# Two Helices on a Rhodanese-Like Domain: An Annotated Walk-Through

The surface covered by this binder is a shallow, mostly greasy patch with charged residues around it. Leucine, isoleucine and alanine side chains form its middle, a phenylalanine and a valine on neighbouring strands extend it to one side, and a loop carrying a tyrosine and an arginine borders it on another. The target is a rhodanese-like domain-containing protein from Flavobacterium. The binder is an 80-residue minibinder that lays two helices across the patch. Every structure and every binding effect described here was computed, not measured at the bench.

Target sequence: MKNQILKTSLTAIAFLWAVAVFSQGQSANVLLDAFYSKIKTQKSPQIIDARGPDEFALNHIEGAVNFNTKSEDFEKRVAALDSTKPVFIYSIAAYRSGLLSTELSKRGFSEVYILEGGIANWIGGGNLFTVI

Starting binder sequence: MTPEELEDLLGRVFKALVLKVVKEHLKKLAKLHAEFGPDPNSPGEIALEARLRRRLPKVAKTFHKESSRIEREHRRRQAQ

The predicted pose of the binder on its target:
């Protein structure tokens, strides 16, 4: 009787671990067309430019905000996001985006998308961007 | 080179390529502003914006060629 209760408890714990792993935020590198299409489903898309502030000032995806894991106000910026809605991250490549997406996943963000090929792919596809 | 250093290099390359086009654009825009004053709806400013929007995708293509070359060179040195 005690062994069946223990086995049942271990099975439940394994199931909860599997559910917790499965319900952790999913980070995915997505191609330009998927990234764009997913953004368009959002009323107020959460778009993050993980590049430096000088890179952002020169050009960025329309509606993006700029911060990364090195930003002094990082925790404040993350706290302003809605963790139940998708977050769209881009950089010039995958490194800074990957660091940011890892931190968001740790904080329970349910959907995190990384633009494959970064800002250059966005601009190269003729999509809407801000430039100065 | 670390992945962070590689991404920083790619960022500098893209910035330089974009800056070349943006600086030319701003010079022409400043001439229009000095002669006619700022007017985003003027034919001259509309034409400049359209030209900028056509040139930037070409910069992205140049960047992809340069980034591919940089990444190949990096892999070659790592193999040595």
């Amino acid at each position: 009787m005690k062994n069946q209760i223990l086995k049942t408890s271990l099975t439940a714990i394994a199931f909860l671990w599997a559910v917790a792993v499965f319900s952790q935020g999913q980070s995915a590198n997505v191609l330009l067309d998927a990234f764009y299409s997913k953004i368009k489903t959002q009323k107020s898309p959460q778009i993050i430019d993980a590049r430096g502030p000088d890179e952002f000032a020169l050009n960025h995806i329309e509606g993006a905000v700029n911060f990364n894991t090195k930003s002094e106000d990082f925790e404040k910026r993350v706290a302003a996001l809605d963790s139940t809605k998708p977050v769209f991250i881009y950089s010039i490549a995958a490194y800074r985006s990957g660091l940011l997406s890892t931190e968001l996943s740790k904080r329970g963000f349910s959907e995190v998308y990384i633009l494959e090929g970064g800002i250059a792919n966005w601009i190269g596809g003729g999509n809407l961007f801000t430039v100065i | 080179m670390t992945p962070e250093e590689l991404e920083d290099l790619l960022g500098r390359v893209f910035k330089a390529l974009v800056l070349k086009v943006v600086k030319e654009h701003l010079k022409k825009l400043a001439k229009l502003h000095a002669e006619f004053g700022p007017d985003p709806n003027s034919p001259g400013e509309i034409a400049l914006e359209a030209r900028l929007r056509r040139r930037l995708p070409k910069v992205a293509k140049t960047f992809h060629k340069e980034s591919s070359r940089i990444e190949r060179e990096h892999r070659r040195r790592q193999a040595q």

In the starting model, the binder's helix 1 runs past the target's K70, the loop from S91 to R96, and L58. Its helix 2 covers A120, G124, F129 and V131. Each round below changed one or two binder residues in the parent sequence, meaning the best design so far.

## The R96 loop and the greasy centre

Round 1 combined E4T + F63Y. On helix 1, E4 formed a salt bridge with the target's K70 and lay against Y95; on helix 2, F63 rested on I92 and A120. According to the prediction, E4T + F63Y made the binder no better or worse at holding the target, so the parent sequence stayed. T4 kept only faint contact with K70 and Y95, while Y63 kept both of F63's contacts. The aromatic ring common to F and Y may be why position 63 changed so little.

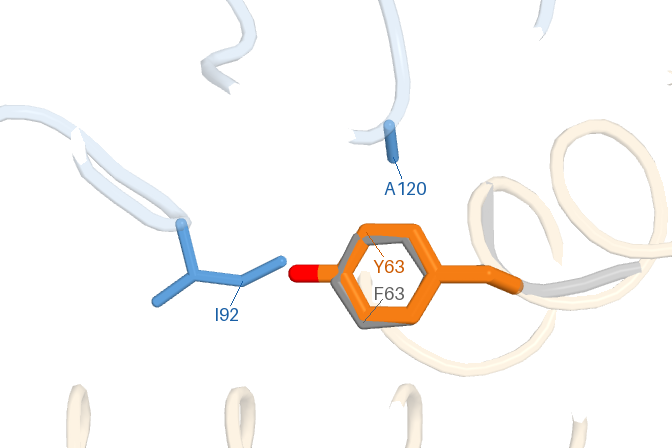
Close-up of F63Y near the target's I92 and A120, with the old side chain in gray, the new one in orange and the target's residues in blue. The close-ups each come from a single predicted structure, whose polar contacts are dashed; the discussion ignores those that don't recur across predictions.

Round 2 combined E7L + F63N. E7, on helix 1, was the binder's busiest polar residue: it formed a salt bridge with the target's R96, hydrogen-bonded to S91 and to the backbone of A93, Y95 and R96, and touched I92. F63 was still on I92 and A120. The E7L + F63N variant was predicted to bind far less strongly than the parent sequence, which was kept. The model could not place the variant reliably, so its new contacts are unknown. Leucine cannot replace a negative charge beside R96, which probably hurt, but the pair leaves the share of F63N open.

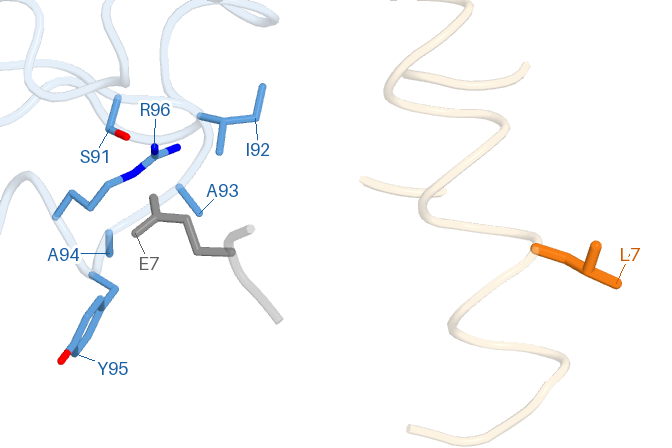
Close-up of E7L, laid onto the earlier design's pose, near the target's S91, I92, Y95 and R96.

Round 3 combined F14V + V18M, both on helix 1. F14 filled the centre of the patch, touching the target's I92, I119, A120 and I123, and V18 sat on L58. For F14V + V18M, the model expected binding to fall, and neither mutation was kept. The binder shifted in its pose. V14 kept a weak contact with I92, and M18 made only weak ones with L58, N59 and I123. Binder residues P57 and K61 gained contacts with I123 and G124, but F63 lost I92. Valine is smaller than phenylalanine and probably filled the centre less well, though the effect of V18M cannot be separated.

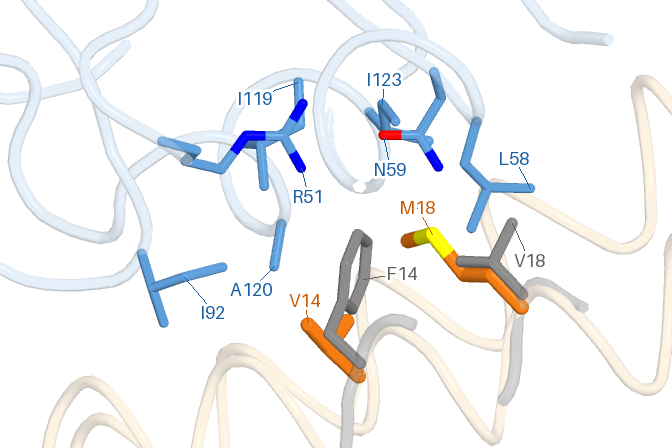
Close-up of F14V and V18M near the target's L58, I92, I119, A120 and I123.

Round 4 returned to E7, with its salt bridge to R96 and its hydrogen bonds along the loop, and made E7R alone. According to the prediction, E7R made the binder much worse at holding the target, and E7 stayed. No dependable pose came out, so there are no new contacts to read. The likely problem is charge: arginine puts a positive group where the target already has one.

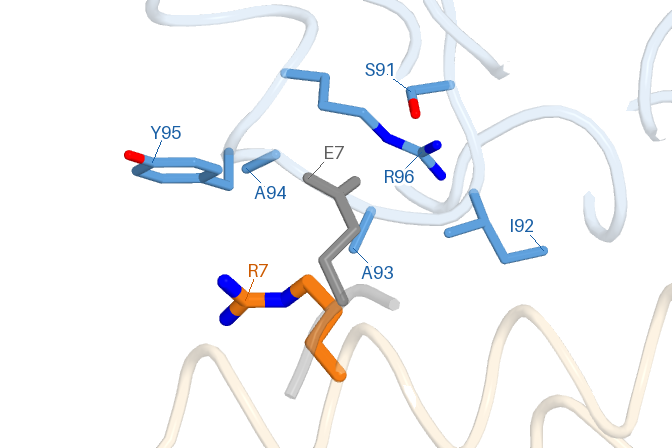
Close-up of E7R, laid onto the earlier design's pose, near the target's S91, I92, Y95 and R96.

Round 5 combined E4Q + P57K. E4 held K70 and Y95 as before, and P57, on helix 2, lay against the target's G124. The E4Q + P57K variant was predicted to bind much less strongly than the parent sequence, which carried on unchanged. The variant's position was too uncertain to interpret. Glutamine gives up the charge that paired with K70, but nothing here shows which of the two mutations did the damage.

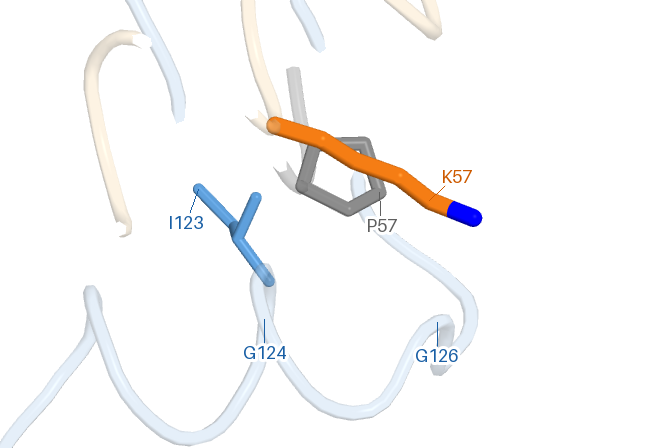
Close-up of P57K, laid onto the earlier design's pose, near the target's I123, G124 and G126.

## The F129 and V131 strands, and the loop again

Round 6 made L56A. L56, on helix 2, covered the target's F129 and V131. For L56A, the model expected binding to fall, so L56 remained. A56 reached only I123, and weakly. Nearby, the binder's R53 lost its hydrogen bond to the backbone of F129, and A60 lost A120. Alanine is probably too small to cover this greasy spot.

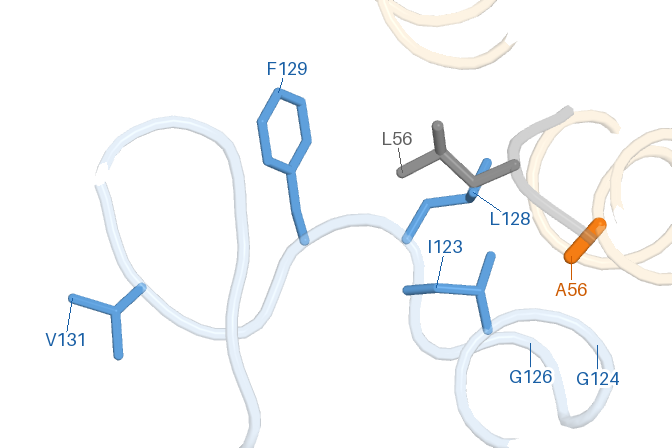
Close-up of L56A near the target's I123, F129 and V131.

Round 7 went the other way in size with L56F, at the same contacts with F129 and V131. According to the prediction, L56F made the binder far worse at holding the target, and the parent sequence was retained. Its pose could not be trusted. Phenylalanine is just as greasy as leucine, so its bulk is the likelier problem.

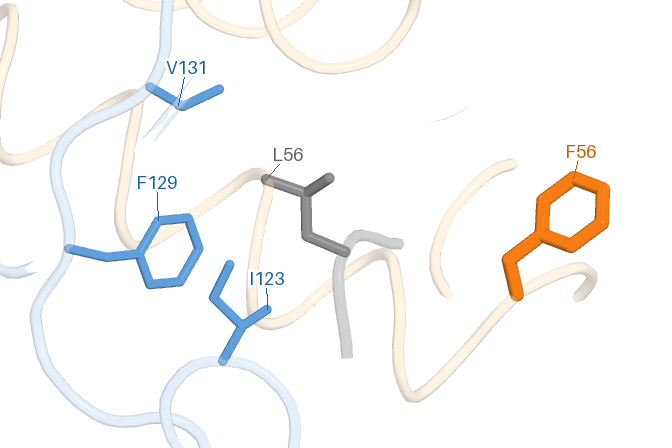
Close-up of L56F, laid onto the earlier design's pose, near the target's I123, F129 and V131.

Round 8 made E7K, again replacing the residue that bridged to R96 and hydrogen-bonded along the loop. The E7K variant was predicted to bind far less strongly than the parent sequence, and E7 was kept. Once more the model settled on no clear arrangement. As with arginine, a positive charge facing R96 is the probable fault.

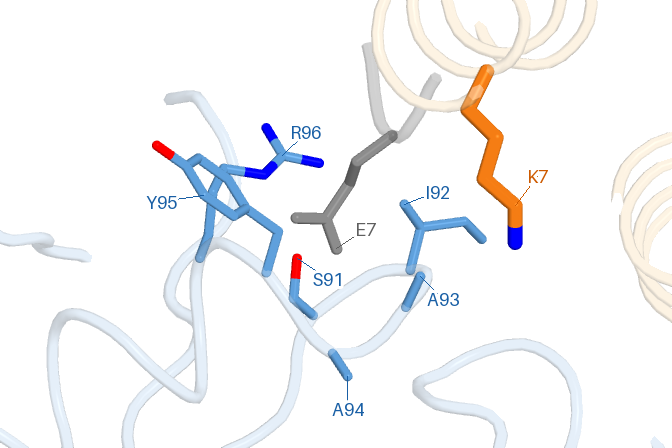
Close-up of E7K, laid onto the earlier design's pose, near the target's S91, I92, Y95 and R96.

Round 9 made G11E. G11, on helix 1, grazed the target's E55 and I92. For G11E, the model expected binding to fall, and the glycine stayed. E11 touched the target's R51, E55 and I92 and formed a salt bridge with R96, as did the binder's E4 and D8. More contacts did not mean better predicted binding. One likely cost is that E11 brought a second negative charge close to E55.

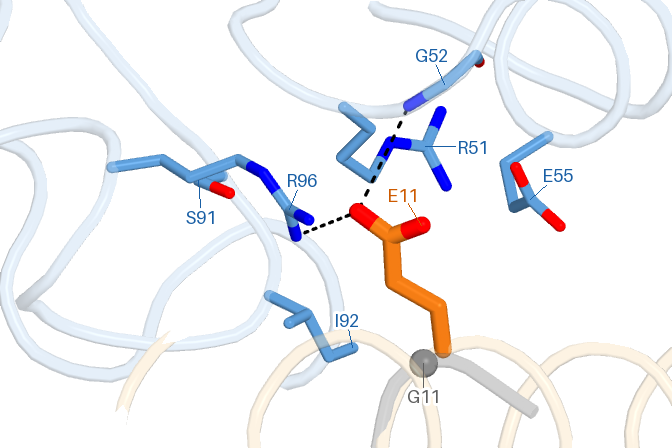
Close-up of G11E near the target's R51, E55, I92 and R96.

## From F129 to the D54–L58 helix

Round 10 made R53V. R53, on helix 2, hydrogen-bonded to the backbone of the target's F129. According to the prediction, R53V made the binder better at holding the target, and V53 was carried forward into a new parent sequence. The contacts do not explain this: V53 had no steady contact with the target, and the binder also lost P3's contact with Y95 and F14's with I123.

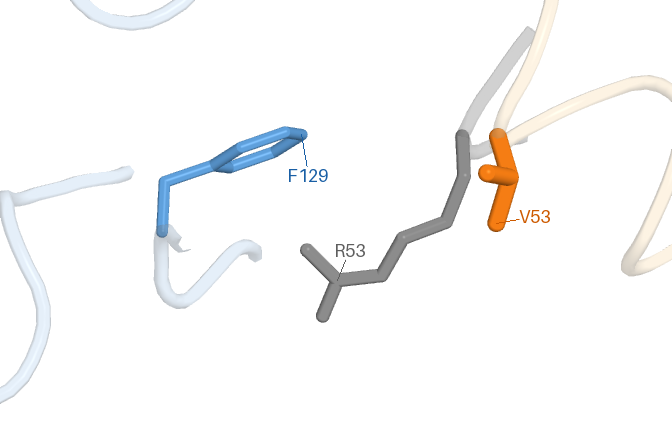
Close-up of R53V near the target's F129.

Round 11 made G11N in the new parent, where G11 still only grazed E55 and I92. The G11N variant was predicted to bind much less strongly than the parent sequence, so G11 stayed. N11 lay against E55 and I92, and D8 gained a salt bridge with R96. However, K15 lost its salt bridge with the target's D54, and V18 lost L58. Asparagine is uncharged, so repulsion from E55 cannot account for this result; its size, compared with glycine, may.

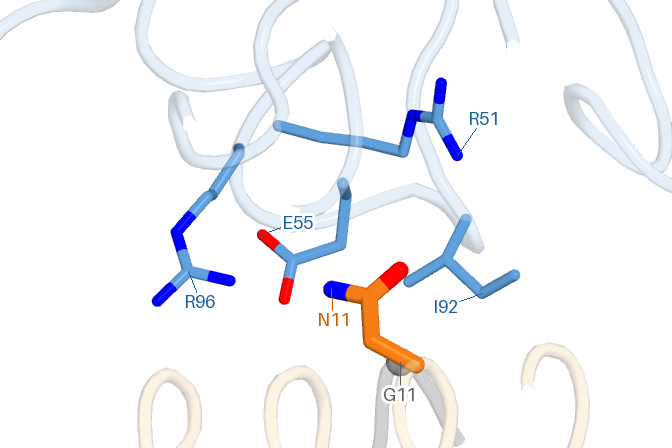
Close-up of G11N near the target's R51, E55, I92 and R96.

Round 12 combined E7T + F14N. E7 held R96 and the loop, and F14 covered I92, I119 and A120. For E7T + F14N, the model expected binding to fall sharply, and both original residues were kept. The variant had no reliable pose. The pair removed a charge beside R96 and put a polar side chain in a greasy centre. Either could have hurt, and the round cannot divide the blame.

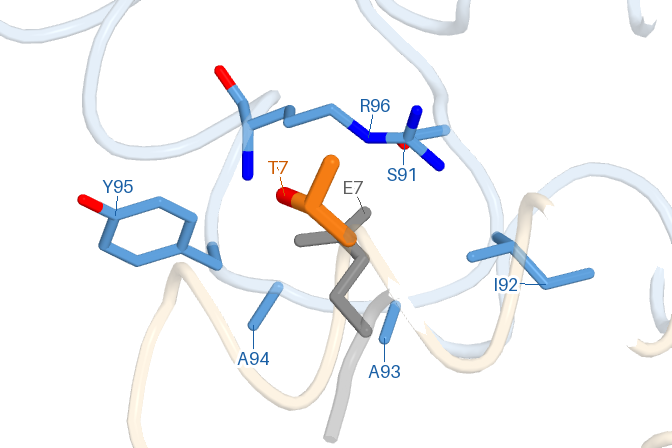
Close-up of E7T, laid onto the earlier design's pose, near the target's S91, I92, Y95 and R96.

Round 13 combined K15F + P57Q. K15, on helix 1, formed a salt bridge with D54, while P57 touched I123 and G124 lightly. According to the prediction, K15F + P57Q made the binder better at holding the target, and both mutations were carried forward. F15 lay across D54, E55 and L58. Q57 made only light contacts, with I123, G124, G126 and F129, and V53 now reached F129. Phenylalanine's greasy surface against L58 may have helped, but the two mutations were never separated.

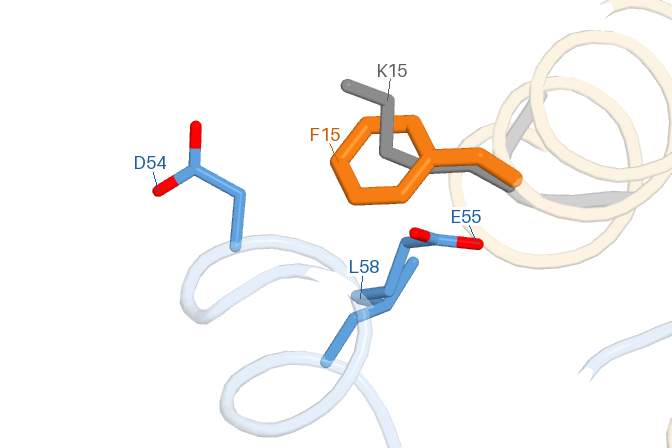
Close-up of K15F near the target's D54, E55 and L58.

## Fine fit along both helices

Round 14 made L56V, at the leucine covering F129 and V131. The L56V variant was predicted to bind far less strongly than the parent sequence, and L56 stayed. The model offered no firm pose. Valine covers less greasy surface than leucine, but size alone is an incomplete account, since the still smaller alanine had brought a milder predicted loss in an earlier parent.

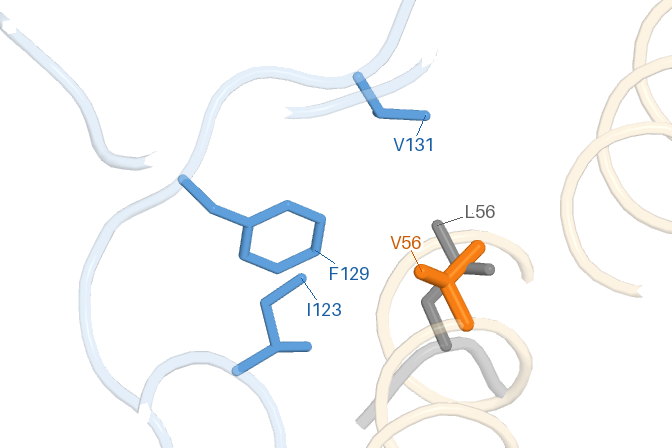
Close-up of L56V, laid onto the earlier design's pose, near the target's I123, F129 and V131.

Round 15 made V18L, at the valine resting on L58. For V18L, the model expected binding to fall sharply, and V18 was kept. No pose was clear enough to show new contacts. Both residues are greasy, so leucine's extra size is the likelier trouble.

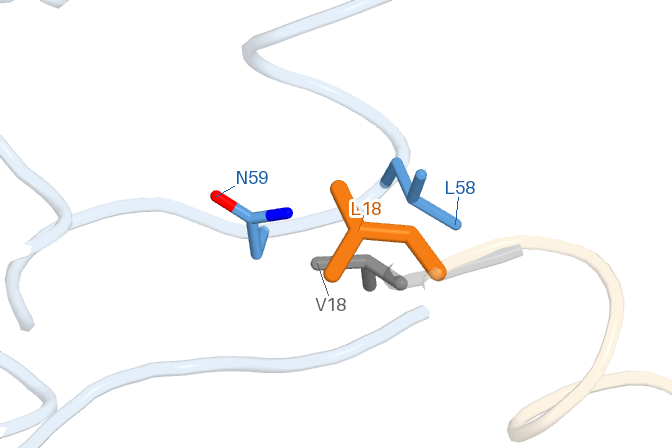
Close-up of V18L, laid onto the earlier design's pose, near the target's L58 and N59.

Round 16 combined G11S + F14Y. G11 grazed E55 and I92, and F14 covered I92, I119 and A120. According to the prediction, G11S + F14Y made the binder far worse at holding the target, and neither was kept. The pose was again unreliable. Tyrosine adds a polar hydroxyl in a greasy centre, a possible cause, but G11S changed at the same time.

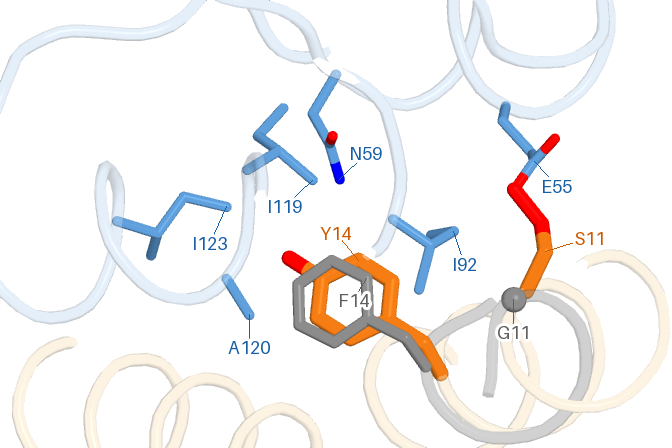
Close-up of F14Y and G11S near the target's E55, I92, I119, A120 and I123.

Round 17 combined G11S + E71I. G11 had its usual light contacts, and E71, on helix 2, just met the target's A93. The G11S + E71I variant was predicted to bind as strongly as the parent sequence, which stayed in place. S11 hydrogen-bonded to E55 and R96, and I71 still just met A93. Serine is small, which may be why it was tolerated here. That makes F14Y the stronger suspect in the previous round, without proving it.

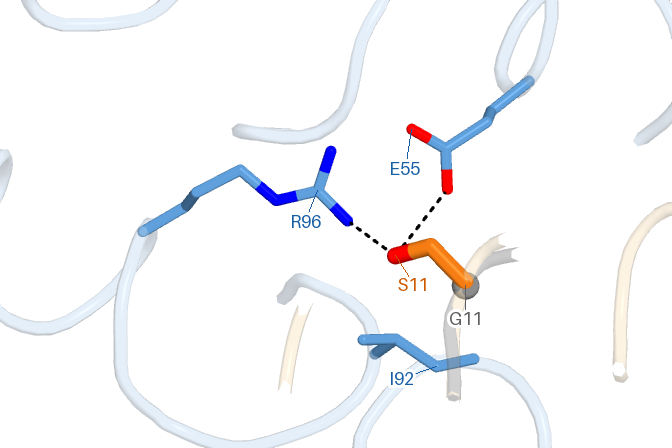
Close-up of G11S near the target's E55, I92 and R96.

Round 18 combined E4Q + L10I. E4 held K70 by a salt bridge and also hydrogen-bonded to Y95; L10, on helix 1, lay on I92. For E4Q + L10I, the model expected binding to fall sharply, and the parent sequence stood. The variant could not be placed with confidence. Losing the charge opposite K70 may have contributed, but L10I was never tried alone.

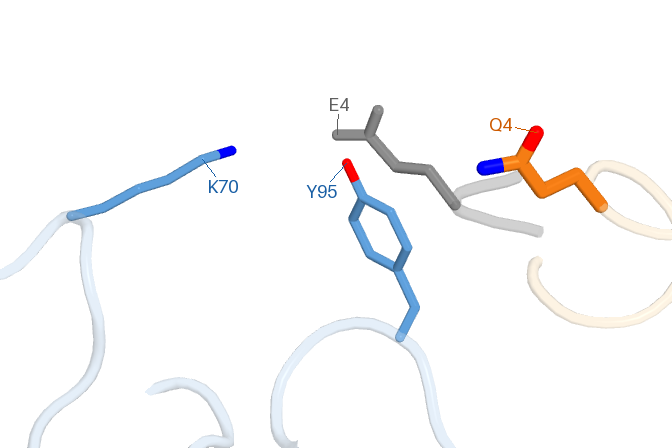
Close-up of E4Q, laid onto the earlier design's pose, near the target's K70 and Y95.

## The assembled interface

The best design overall was the parent sequence that emerged from round 13, carrying R53V, K15F and P57Q. It was predicted to bind far more strongly than the starting design, with a confidently modelled interface.

Final binder sequence: MTPEELEDLLGRVFFALVLKVVKEHLKKLAKLHAEFGPDPNSPGEIALEARLVRRLQKVAKTFHKESSRIEREHRRRQAQ

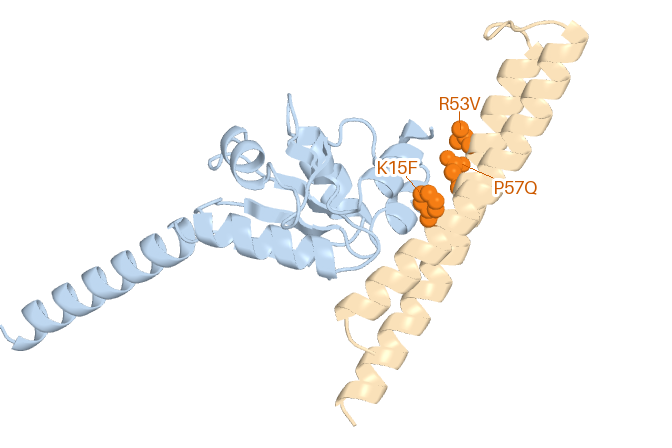
The whole final complex, with the target in pale blue, the binder in pale orange and the side chains that differ from the start as orange spheres.

## What this surface asks of a binder

The predictions favor a negative charge facing the R96 loop. E7 is the clearest case: arginine and lysine each brought a large predicted loss on their own, and leucine and threonine did so in pairs. E4 also meets K70 and Y95, but its evidence is mixed. Threonine was tolerated alongside F63Y, while both glutamine variants fell together with a partner mutation.

The greasy centre, I92, I119 and A120, appears to want F14. Valine, asparagine and tyrosine there all came with losses, though always beside another mutation. F63 seems to accept tyrosine. On F129 and V131, leucine at position 56 was favored over alanine, phenylalanine and valine, each tested alone. V18 suits L58, and leucine in its place was predicted to be much worse.

Valine at 53 was favored over arginine for reasons the contacts do not show. Phenylalanine at 15, over D54, E55 and L58, came with a gain shared with P57Q.

What to avoid, on these predictions, is positive charge at position 7, larger side chains such as E or N at position 11, and size changes at 56. A new contact or salt bridge is not enough by itself: G11E gained several and was still predicted to bind less well.